# Fitting a nanobody to a Paenibacillus DUF2564 protein

The target is a DUF2564 domain-containing protein from Paenibacillus, and the sequence used here may represent one domain of it. The site is largely helical, with a few hydrophobic side chains among many polar and charged ones.

Target sequence: MSRKDSSMNEQTPLTQAQNSIDKLRHAVSQALSHPTDQSVEQAHTALERAQNAVDTAVLNETGANQQPVEFAQELLGEEMSRLNKLSAD

Starting nanobody: QVQLQESGGGLVQPGGSLRLSCAASGRPLSFFNMGWFRQAPGKGREFVASINAVTRRLDYTDSVKGRFTISRDNAKNTMYLQMNNLKPEDTATYYCARSTEPDTGIRPEEYDHWGQGTQVTVSS

In silico complex, binder last:
Amino acid sequence: MSRKDSSMNEQTPLTQAQNSIDKLRHAVSQALSHPTDQSVEQAHTALERAQNAVDTAVLNETGANQQPVEFAQELLGEEMSRLNKLSAD
Amino acid sequence: QVQLQESGGGLVQPGGSLRLSCAASGRPLSFFNMGWFRQAPGKGREFVASINAVTRRLDYTDSVKGRFTISRDNAKNTMYLQMNNLKPEDTATYYCARSTEPDTGIRPEEYDHWGQGTQVTVSS
Repeated sequence: MSRKDSSMNEQTPLTQAQNSIDKLRHAVSQALSHPTDQSVEQAHTALERAQNAVDTAVLNETGANQQPVEFAQELLGEEMSRLNKLSAD
Repeated sequence: QVQLQESGGGLVQPGGSLRLSCAASGRPLSFFNMGWFRQAPGKGREFVASINAVTRRLDYTDSVKGRFTISRDNAKNTMYLQMNNLKPEDTATYYCARSTEPDTGIRPEEYDHWGQGTQVTVSS
């Protein structure tokens, strides 16, 4: 069954987590480059959304995608750390 | 800015219970690896419990497993340590701490911000 092309539009919990992390990475980069109240708040909102998506991917993990889910958690932690250092004080 | 303030310590008899609170101002606690440490007089700070920001994994030092429970309430921006079946060996100043590093473990030097501490005394 060749569903790969049509499934480019399908969202799995893992794919949703990966997309949310990409959005988070962009928002964090913008906040680091142009730290305003708005850019920092947008980065924190993206962080919350990415965390929720990763949590969902973890809850739906079945073994077959354990490594990609763990990698998503690692990436989330890296972006969280980058953002946290912007306003450490 | 982040400030951490512990509360809930006190004097309790062996077998008693206490609930410690760590109230945070500023950024939500959920964005940080958080931990509880304790320090008895003349000793270093000892790891008690932690919650990982990303994985939500809870970790406890062996001597408190089954007796202590770490938790948090994100709406109140507060972390808790429920301490049951307290023993004289649990007597210490208890500190909450946070870390911005993704791979935070049990070593005190891995934590970058600390509260001022709350005293727990378990009288024999």

Residues are numbered sequentially along each chain, without an antibody numbering scheme. Every complex is a model, and every binding outcome is a prediction drawn from such models rather than a measurement.

Two stretches of the target form the site, one from Val40 to Asp55 and the other from Gln73 to Asp89. Of the nanobody's three binding loops, CDR1 and CDR2 reach both stretches, while CDR3 lies along the second. Each mutant is made from the current lead, the best design so far, and compared with it. All edits are in the binder.

## Contacts across the three loops

The first mutant combines A53P in CDR2 with E101D in CDR3, and the calculation disfavors it. In the starting binder, Ala53 only grazes the target's Gln51 and Met80, while Glu101 forms a salt bridge with the target's Lys85. The mutant cannot be placed reliably on the target, so its contacts are unknown, and this comparison does not separate the two edits.

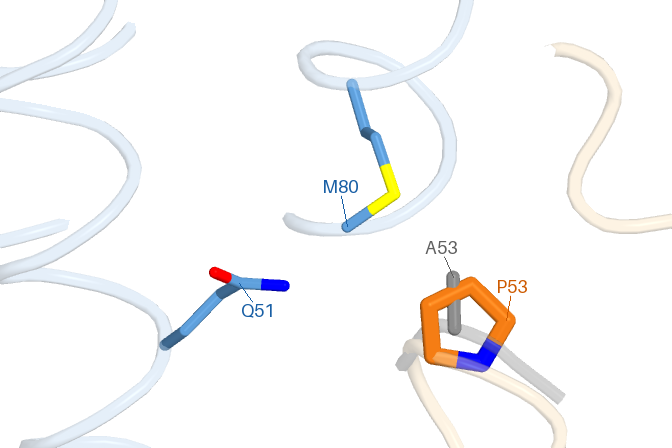
A53P beside the target's Gln51 and Met80, with the old side chain in gray, the new one in orange and target residues in blue. Only one of the repeated predictions is pictured each time, with dashes for its possible hydrogen bonds; the text goes by what most predictions agree on, which may be fewer bonds.

Pairing F31L in CDR1 with V54N in CDR2 is strongly disfavored. The binder's Phe31 rests against target residues His44, Leu47 and Glu48, and its Val54 against Gln73, Leu76 and Met80. No dependable arrangement emerges for the mutant. Putting a polar amide against leucine and methionine may be costly, although the aromatic ring is removed at the same time.

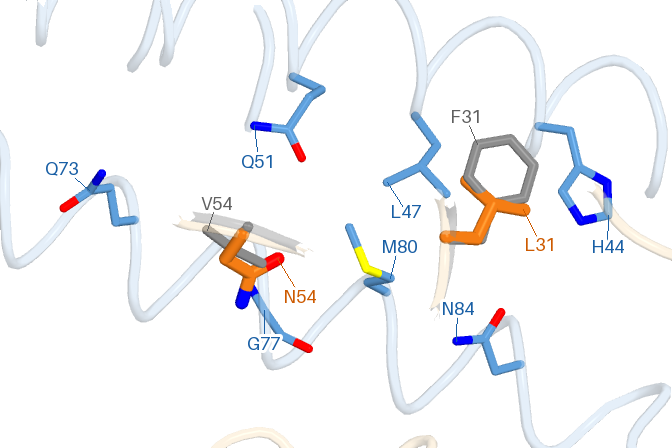
F31L and V54N laid onto the earlier design's pose, near the target's His44, Leu47, Gln73 and Met80.

When F31L is joined instead by T55P in CDR2, the calculation strongly disfavors the result. The binder's Thr55 makes only glancing contact with the target's Gln73, so it has little direct interaction to lose. Proline restricts the backbone and could distort the loop, but the mutant's placement is too uncertain to show this.

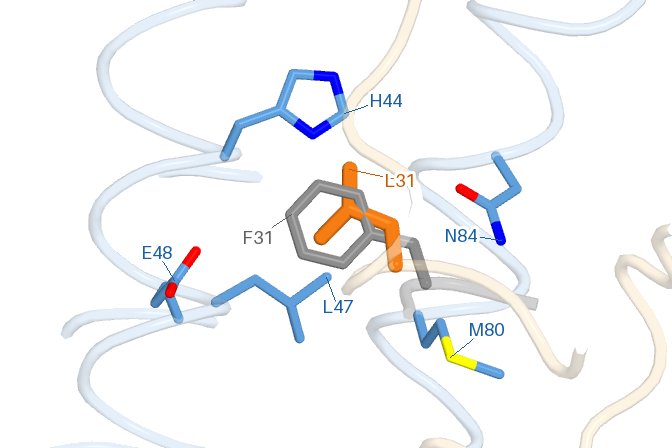
F31L among the target's His44, Leu47, Glu48, Met80 and Asn84.

E101D alone is strongly disfavored. Aspartate keeps the negative charge but is one methylene shorter than glutamate, which might make the target's Lys85 harder to reach from the starting loop. There is no trustworthy model of the mutant complex to confirm that reading. The starting design remains the current lead.

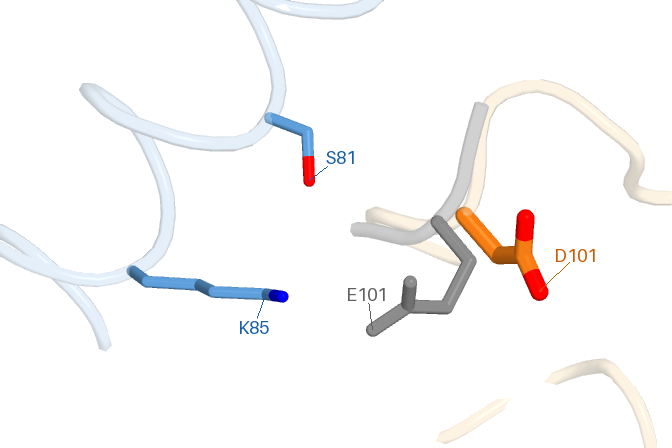
E101D next to the target's Ser81 and Lys85.

## CDR3 and CDR2 along the Met80 helix

The CDR3 edits T100N and P102Y are together favored by the calculation. The binder's Asn100 lies against the target's Asn84, as threonine does, but the backbone hydrogen bond at this position shifts from Ser81 to Asn84. Whereas Pro102 simply rests on the target's Ser81, Tyr102 makes a backbone hydrogen bond to that residue and covers Gly77 and Glu78. Broader coverage of the helix plausibly helps, though neither edit can be credited alone. Both are carried forward.

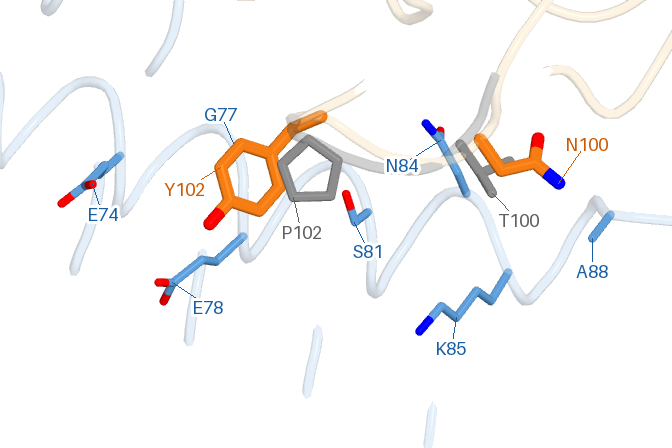
T100N and P102Y along the target's Gly77, Glu78, Ser81 and Asn84.

A53P, now made by itself, is favored and joins the current lead. The binder's Ala53 already sits against the target's Met80 in this background, and Pro53 does the same, so the contacts do not explain the gain. Proline may hold CDR2 in a shape suited to the site. An edit that first appears in a disfavored pair can thus prove useful in another setting.

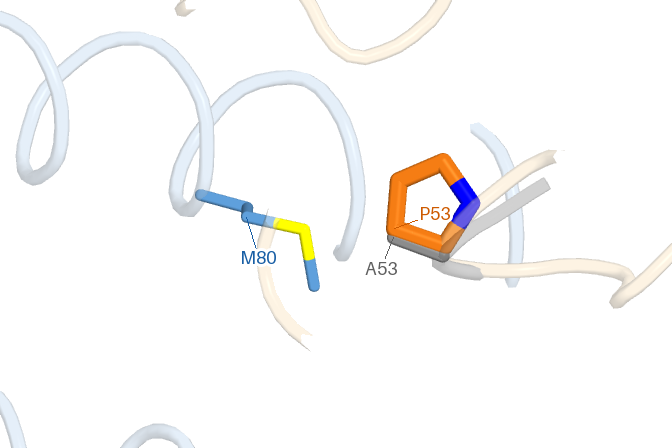
A53P beside the target's Met80.

The calculation strongly disfavors Y102Q. Glutamine retains the contact with the target's Gly77 and the backbone hydrogen bond to Ser81, but gives up Glu78. The binder's Glu101 also stops lying against the target's Lys85. A long, flexible amide may settle less readily than a ring over the shallow surface that glycine leaves on a helix. Tyr102 is kept.

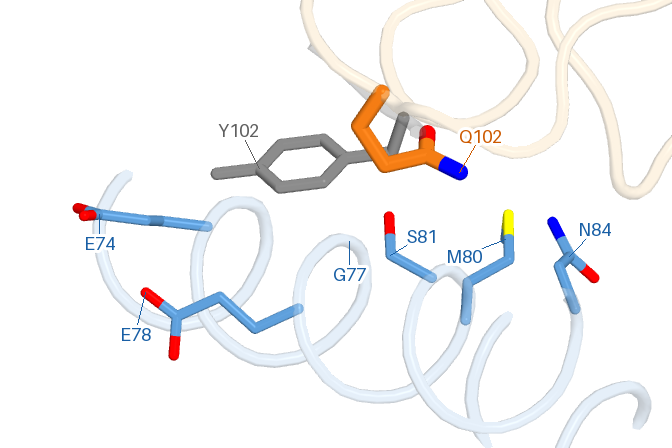
Y102Q near the target's Gly77, Glu78 and Ser81.

## CDR1 and CDR2 from His44 to Asp55

Made alone, F31L is neither favored nor disfavored. Leucine preserves the backbone hydrogen bond to the target's Asn84 but loses the ring's contacts with Leu47 and Glu48. Meanwhile the binder's Arg27 trades its packing against the target's His44 for Ser87. The ring appears dispensable in this background, but with nothing gained the current lead keeps Phe31.

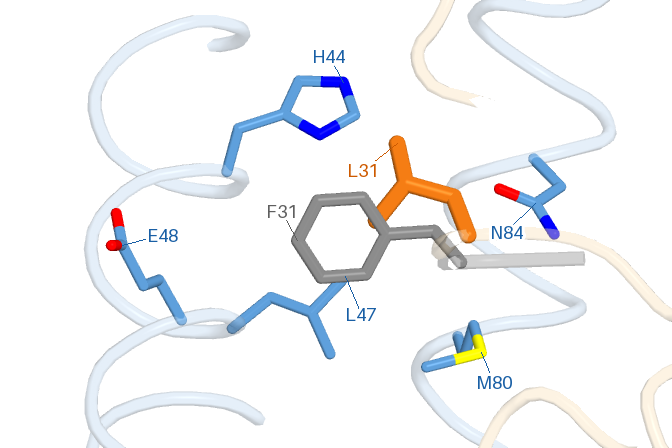
F31L with the target's His44, Leu47, Glu48 and Asn84.

A mutant carrying F32Y in CDR1 and R56Y in CDR2 is favored, and it becomes the current lead. The binder's Tyr32 meets the target's Asn84 just as phenylalanine does. At binder position 56, the salt bridge to the target's Asp55 gives way to a hydrogen bond and close packing with the same residue.

Other contacts appear nearby: the binder's Ser30 gains a backbone hydrogen bond to the target's Gln51, and Phe31 now also touches the target's His44 and Gln51. This suggests that CDR1 seats more closely, although either tyrosine, or both, could be responsible.

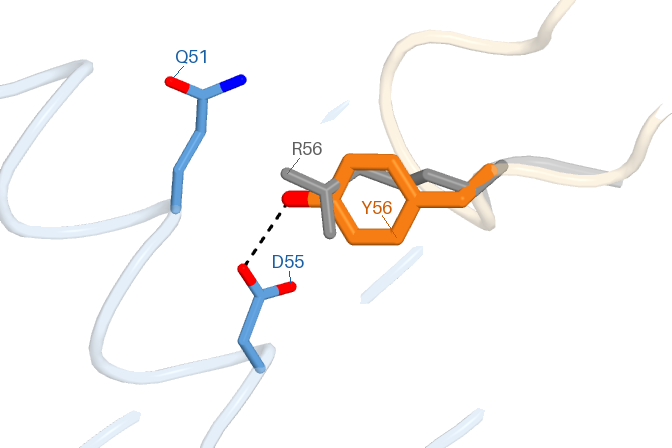
R56Y beside the target's Gln51 and Asp55.

## CDR3 around Ser81

Y102T is roughly neutral in the calculation. Threonine leaves the target's Glu78 but fits against Gly77 and Met80, keeps the backbone hydrogen bond to Ser81, and adds hydrogen bonds to Ser81 and the Gly77 backbone. Elsewhere, the binder's Val54 loses the target's Leu76, and Glu101 loses its hydrogen bond to the target's Ser81. Gains and losses seem to balance, and Tyr102 stays. Since threonine manages without Glu78, losing that contact is unlikely to explain the Y102Q result by itself.

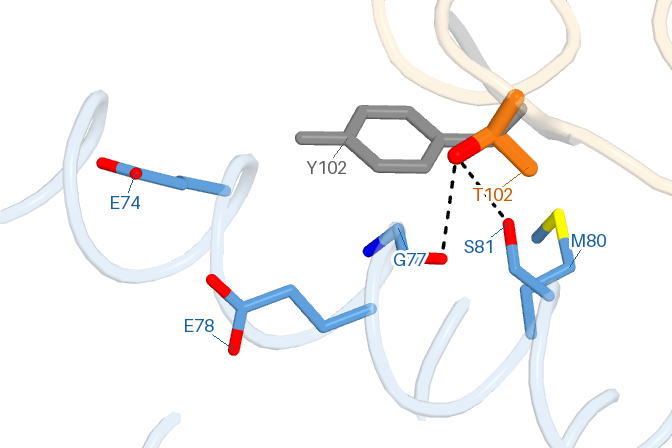
Y102T among the target's Gly77, Glu78, Met80 and Ser81.

Repeated on the current lead, E101D leaves the prediction about unchanged and is not adopted. Aspartate maintains the salt bridge with the target's Lys85, while giving up glutamate's packing against that lysine and its hydrogen bond to Ser81. The same edit is strongly disfavored in the starting design, so the intervening changes have perhaps made the interface less dependent on this side chain's reach.

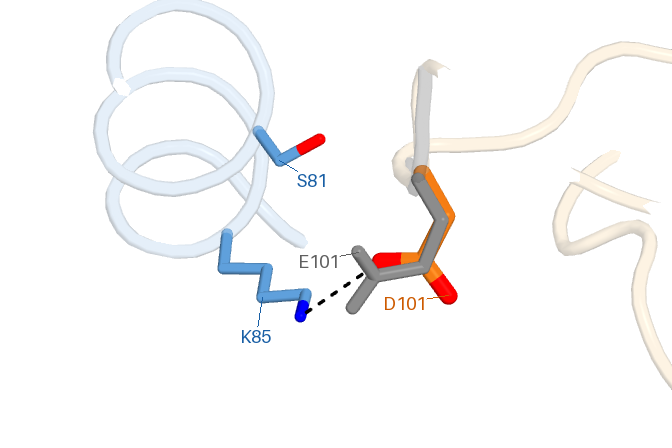
E101D with the target's Ser81 and Lys85.

## The Leu47 and Met80 surfaces

The combination of F31Y and T55Q is strongly disfavored. In the current lead, Phe31 is surrounded by the target's His44, Leu47, Glu48 and Gln51, whereas Thr55 just brushes the target's Gln73. An added hydroxyl might crowd the ring's surroundings, or glutamine might disturb CDR2. The mutant has no well-defined placement from which to decide.

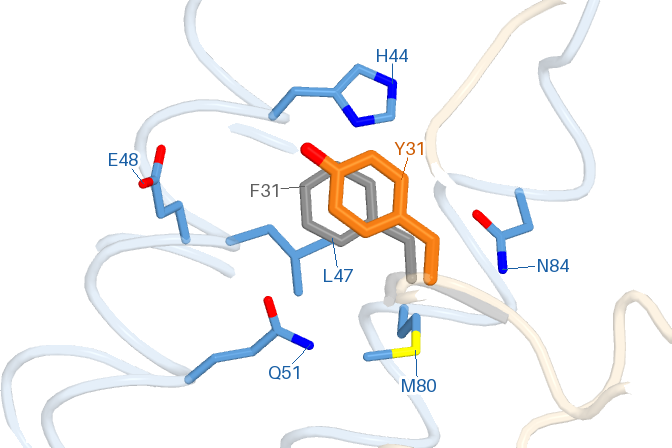
F31Y amid the target's His44, Leu47, Glu48 and Gln51.

E101P together with Y102Q is heavily disfavored by the calculation. The binder's Pro101 contacts the target's Gly77, Met80 and Ser81 but cannot form the salt bridge to Lys85. Gln102 lies over the target's Gly77 and Glu78 and hydrogen-bonds to the Glu74 backbone, without tyrosine's backbone bond to Ser81. The binder's Asn100 also loses its hold on the target's Asn84, and Phe31 its contact with Gln51. CDR3 appears to shift, with new contacts that fail to repay those lost.

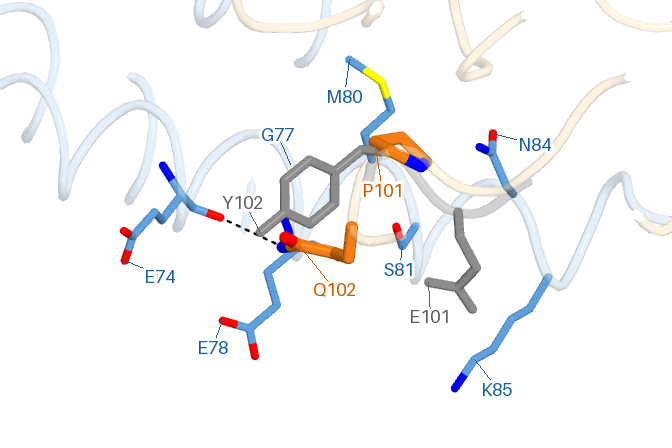
E101P and Y102Q along the target's Glu74, Gly77, Met80, Ser81 and Lys85.

The single edit V54D is strongly disfavored. Valine fits against the target's Gln73, Leu76 and Met80, a largely hydrophobic patch, and the aspartate mutant finds no reliable placement. A carboxylate there would probably have to shed water without gaining a positive partner. The earlier mutant containing V54N is consistent with a preference for a nonpolar side chain.

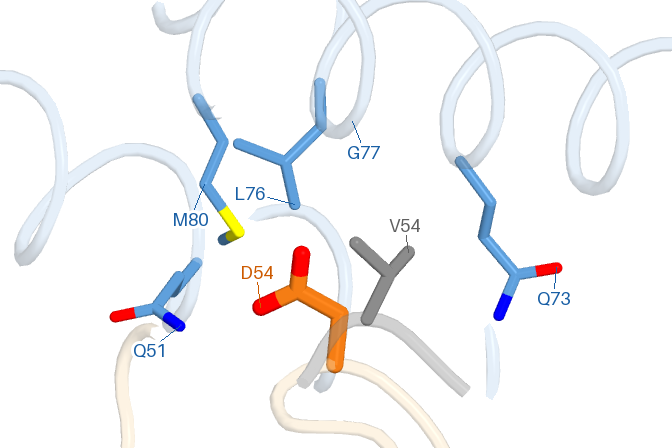
V54D laid onto the earlier design's pose, near the target's Gln73, Leu76 and Met80.

## The loops facing Gly77 to Ala88

With N100L and Y102P, the mutant is disfavored. The binder's Leu100 preserves both interactions with the target's Asn84 and extends to Lys85 and Ala88. Pro102 touches the target's Gly77, Met80 and Ser81, but lacks the Glu78 contact and the backbone hydrogen bond to Ser81. The binder's Val54 also parts from the target's Leu76. The added nonpolar contact apparently does not compensate, though the cost cannot be assigned to one edit.

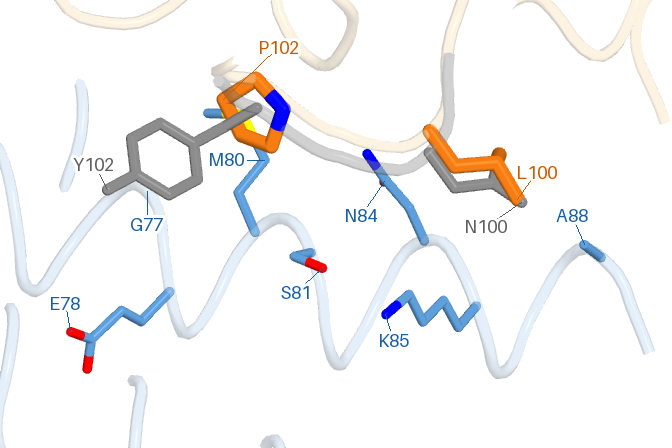
N100L and Y102P beside the target's Gly77, Ser81, Asn84, Lys85 and Ala88.

The calculation strongly disfavors the CDR3 pair R98H and Y102S. Neither arginine nor histidine at binder position 98 makes a lasting target contact. Ser102 leaves the target's Glu78 but keeps Gly77 and the backbone bond to Ser81, adding a hydrogen bond to the Gly77 backbone. The binder's Glu101 loses its bond to Ser81. These changes resemble those of the neutral Y102T and so explain little. Arg98 may support the loop's shape, or serine may offer too little bulk.

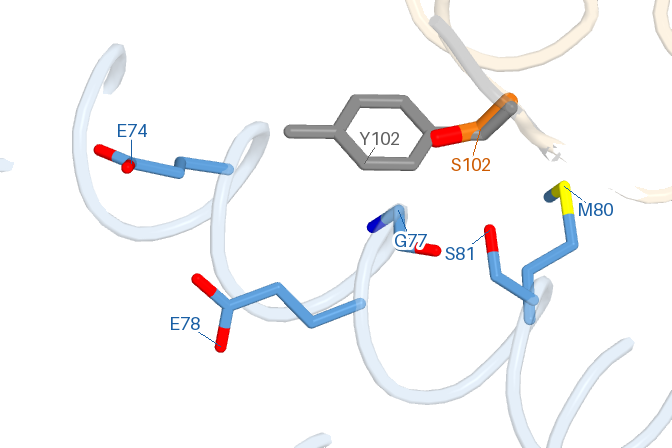
Y102S near the target's Gly77, Glu78, Met80 and Ser81.

Combining P53R with R98F gives a strongly disfavored mutant. The binder's Pro53 rests on the target's Met80 and makes a backbone hydrogen bond to Gln51, but the mutant's position on the target is unresolved. Arginine may be too large and charged for that spot, and replacing Arg98 could again have an indirect cost.

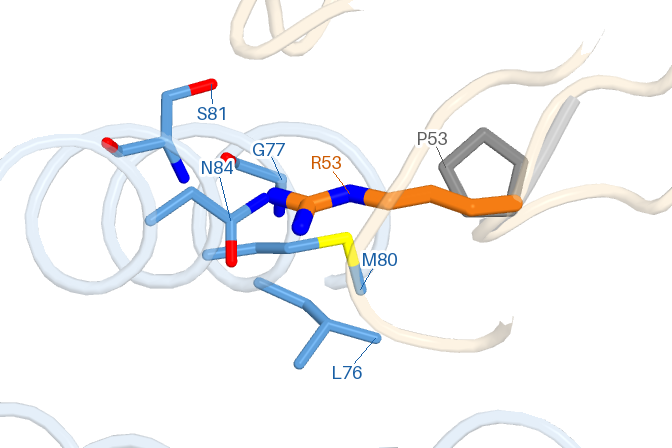
P53R laid onto the earlier design's pose, near the target's Leu76, Gly77 and Met80.

## CDR1 near Glu41 and Asn84

R27E, a charge reversal in CDR1, is disfavored by the calculation. Arginine forms a salt bridge with the target's Glu41 and lies against His44. Glutamate makes only a hydrogen bond to His44, and the binder's Phe31 loses contact with the target's Glu48. A positive side chain probably suits this acidic part of the helix better.

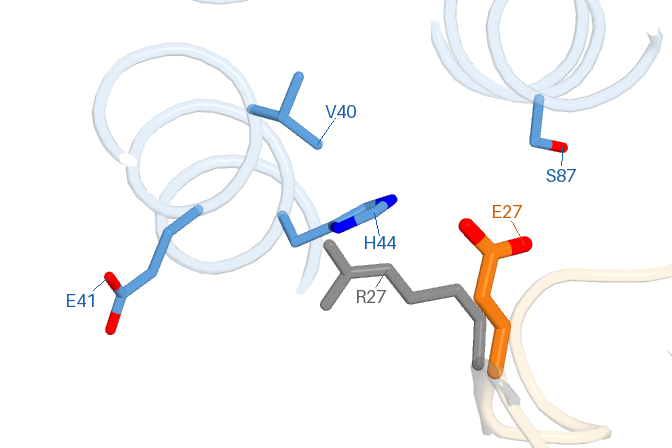
R27E with the target's Val40, Glu41, His44 and Ser87.

The mutant bearing Y32R and T55V is strongly disfavored. In the current lead, Tyr32 leans on the target's Asn84 and Thr55 scarcely reaches the target's Gln73. The mutant yields no convincing complex. Arginine might be poorly placed near the target's Lys85, but every mutant that replaces Thr55 is also strongly disfavored, and none isolates that change.

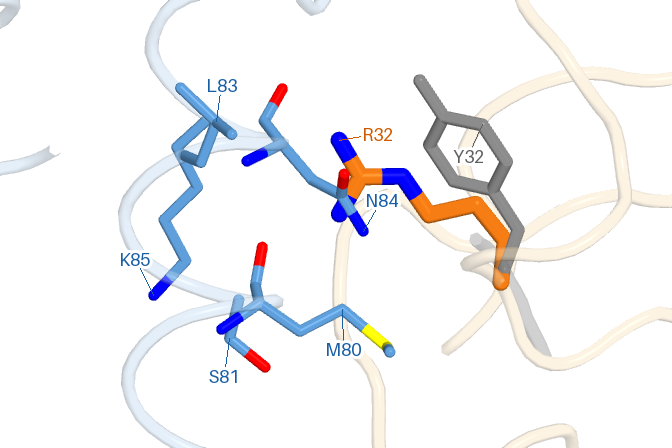
Y32R laid onto the earlier design's pose, near the target's Met80, Asn84 and Lys85.

## The interface as a whole

The best design carries F32Y, A53P, R56Y, T100N and P102Y. The calculation strongly favors it over the starting nanobody, and its interface is predicted with confidence.

Final nanobody: QVQLQESGGGLVQPGGSLRLSCAASGRPLSFYNMGWFRQAPGKGREFVASINPVTYRLDYTDSVKGRFTISRDNAKNTMYLQMNNLKPEDTATYYCARSNEYDTGIRPEEYDHWGQGTQVTVSS

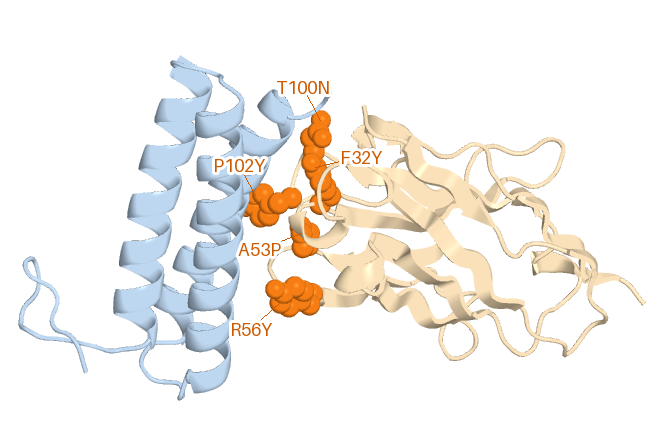
The whole final complex, with the target in pale blue, the binder in pale orange and side chains that differ from the start as orange spheres.

The predictions favor a binder that covers the target's Leu76 and Met80 with compact nonpolar side chains, here Pro53 and Val54, and surrounds them with aromatic ones. Phe31 spans the target's helix from His44 to Gln51, although leucine is tolerated in the one background where it is tested alone. Tyr32 and Tyr56, favored as a pair, meet the target's Asn84 and Asp55.

In CDR3, the favored pairing is Asn100 against the target's Asn84 and Tyr102 over its Gly77, both making backbone hydrogen bonds. Threonine serves about equally well at position 102. Complementary charges complete the modeled interface, with the binder's Arg27 facing Glu41 and an acidic residue at binder position 101 facing Lys85.

The calculation argues against a negative charge at binder position 27 or 54 and against glutamine at 102. Tyrosine at 31, arginine at 32 or 53, proline at 101 and replacements of Thr55 or Arg98 also merit caution, though the evidence comes only from paired edits. Preferences can shift as the interface changes, so an edit is best judged in the design that will carry it.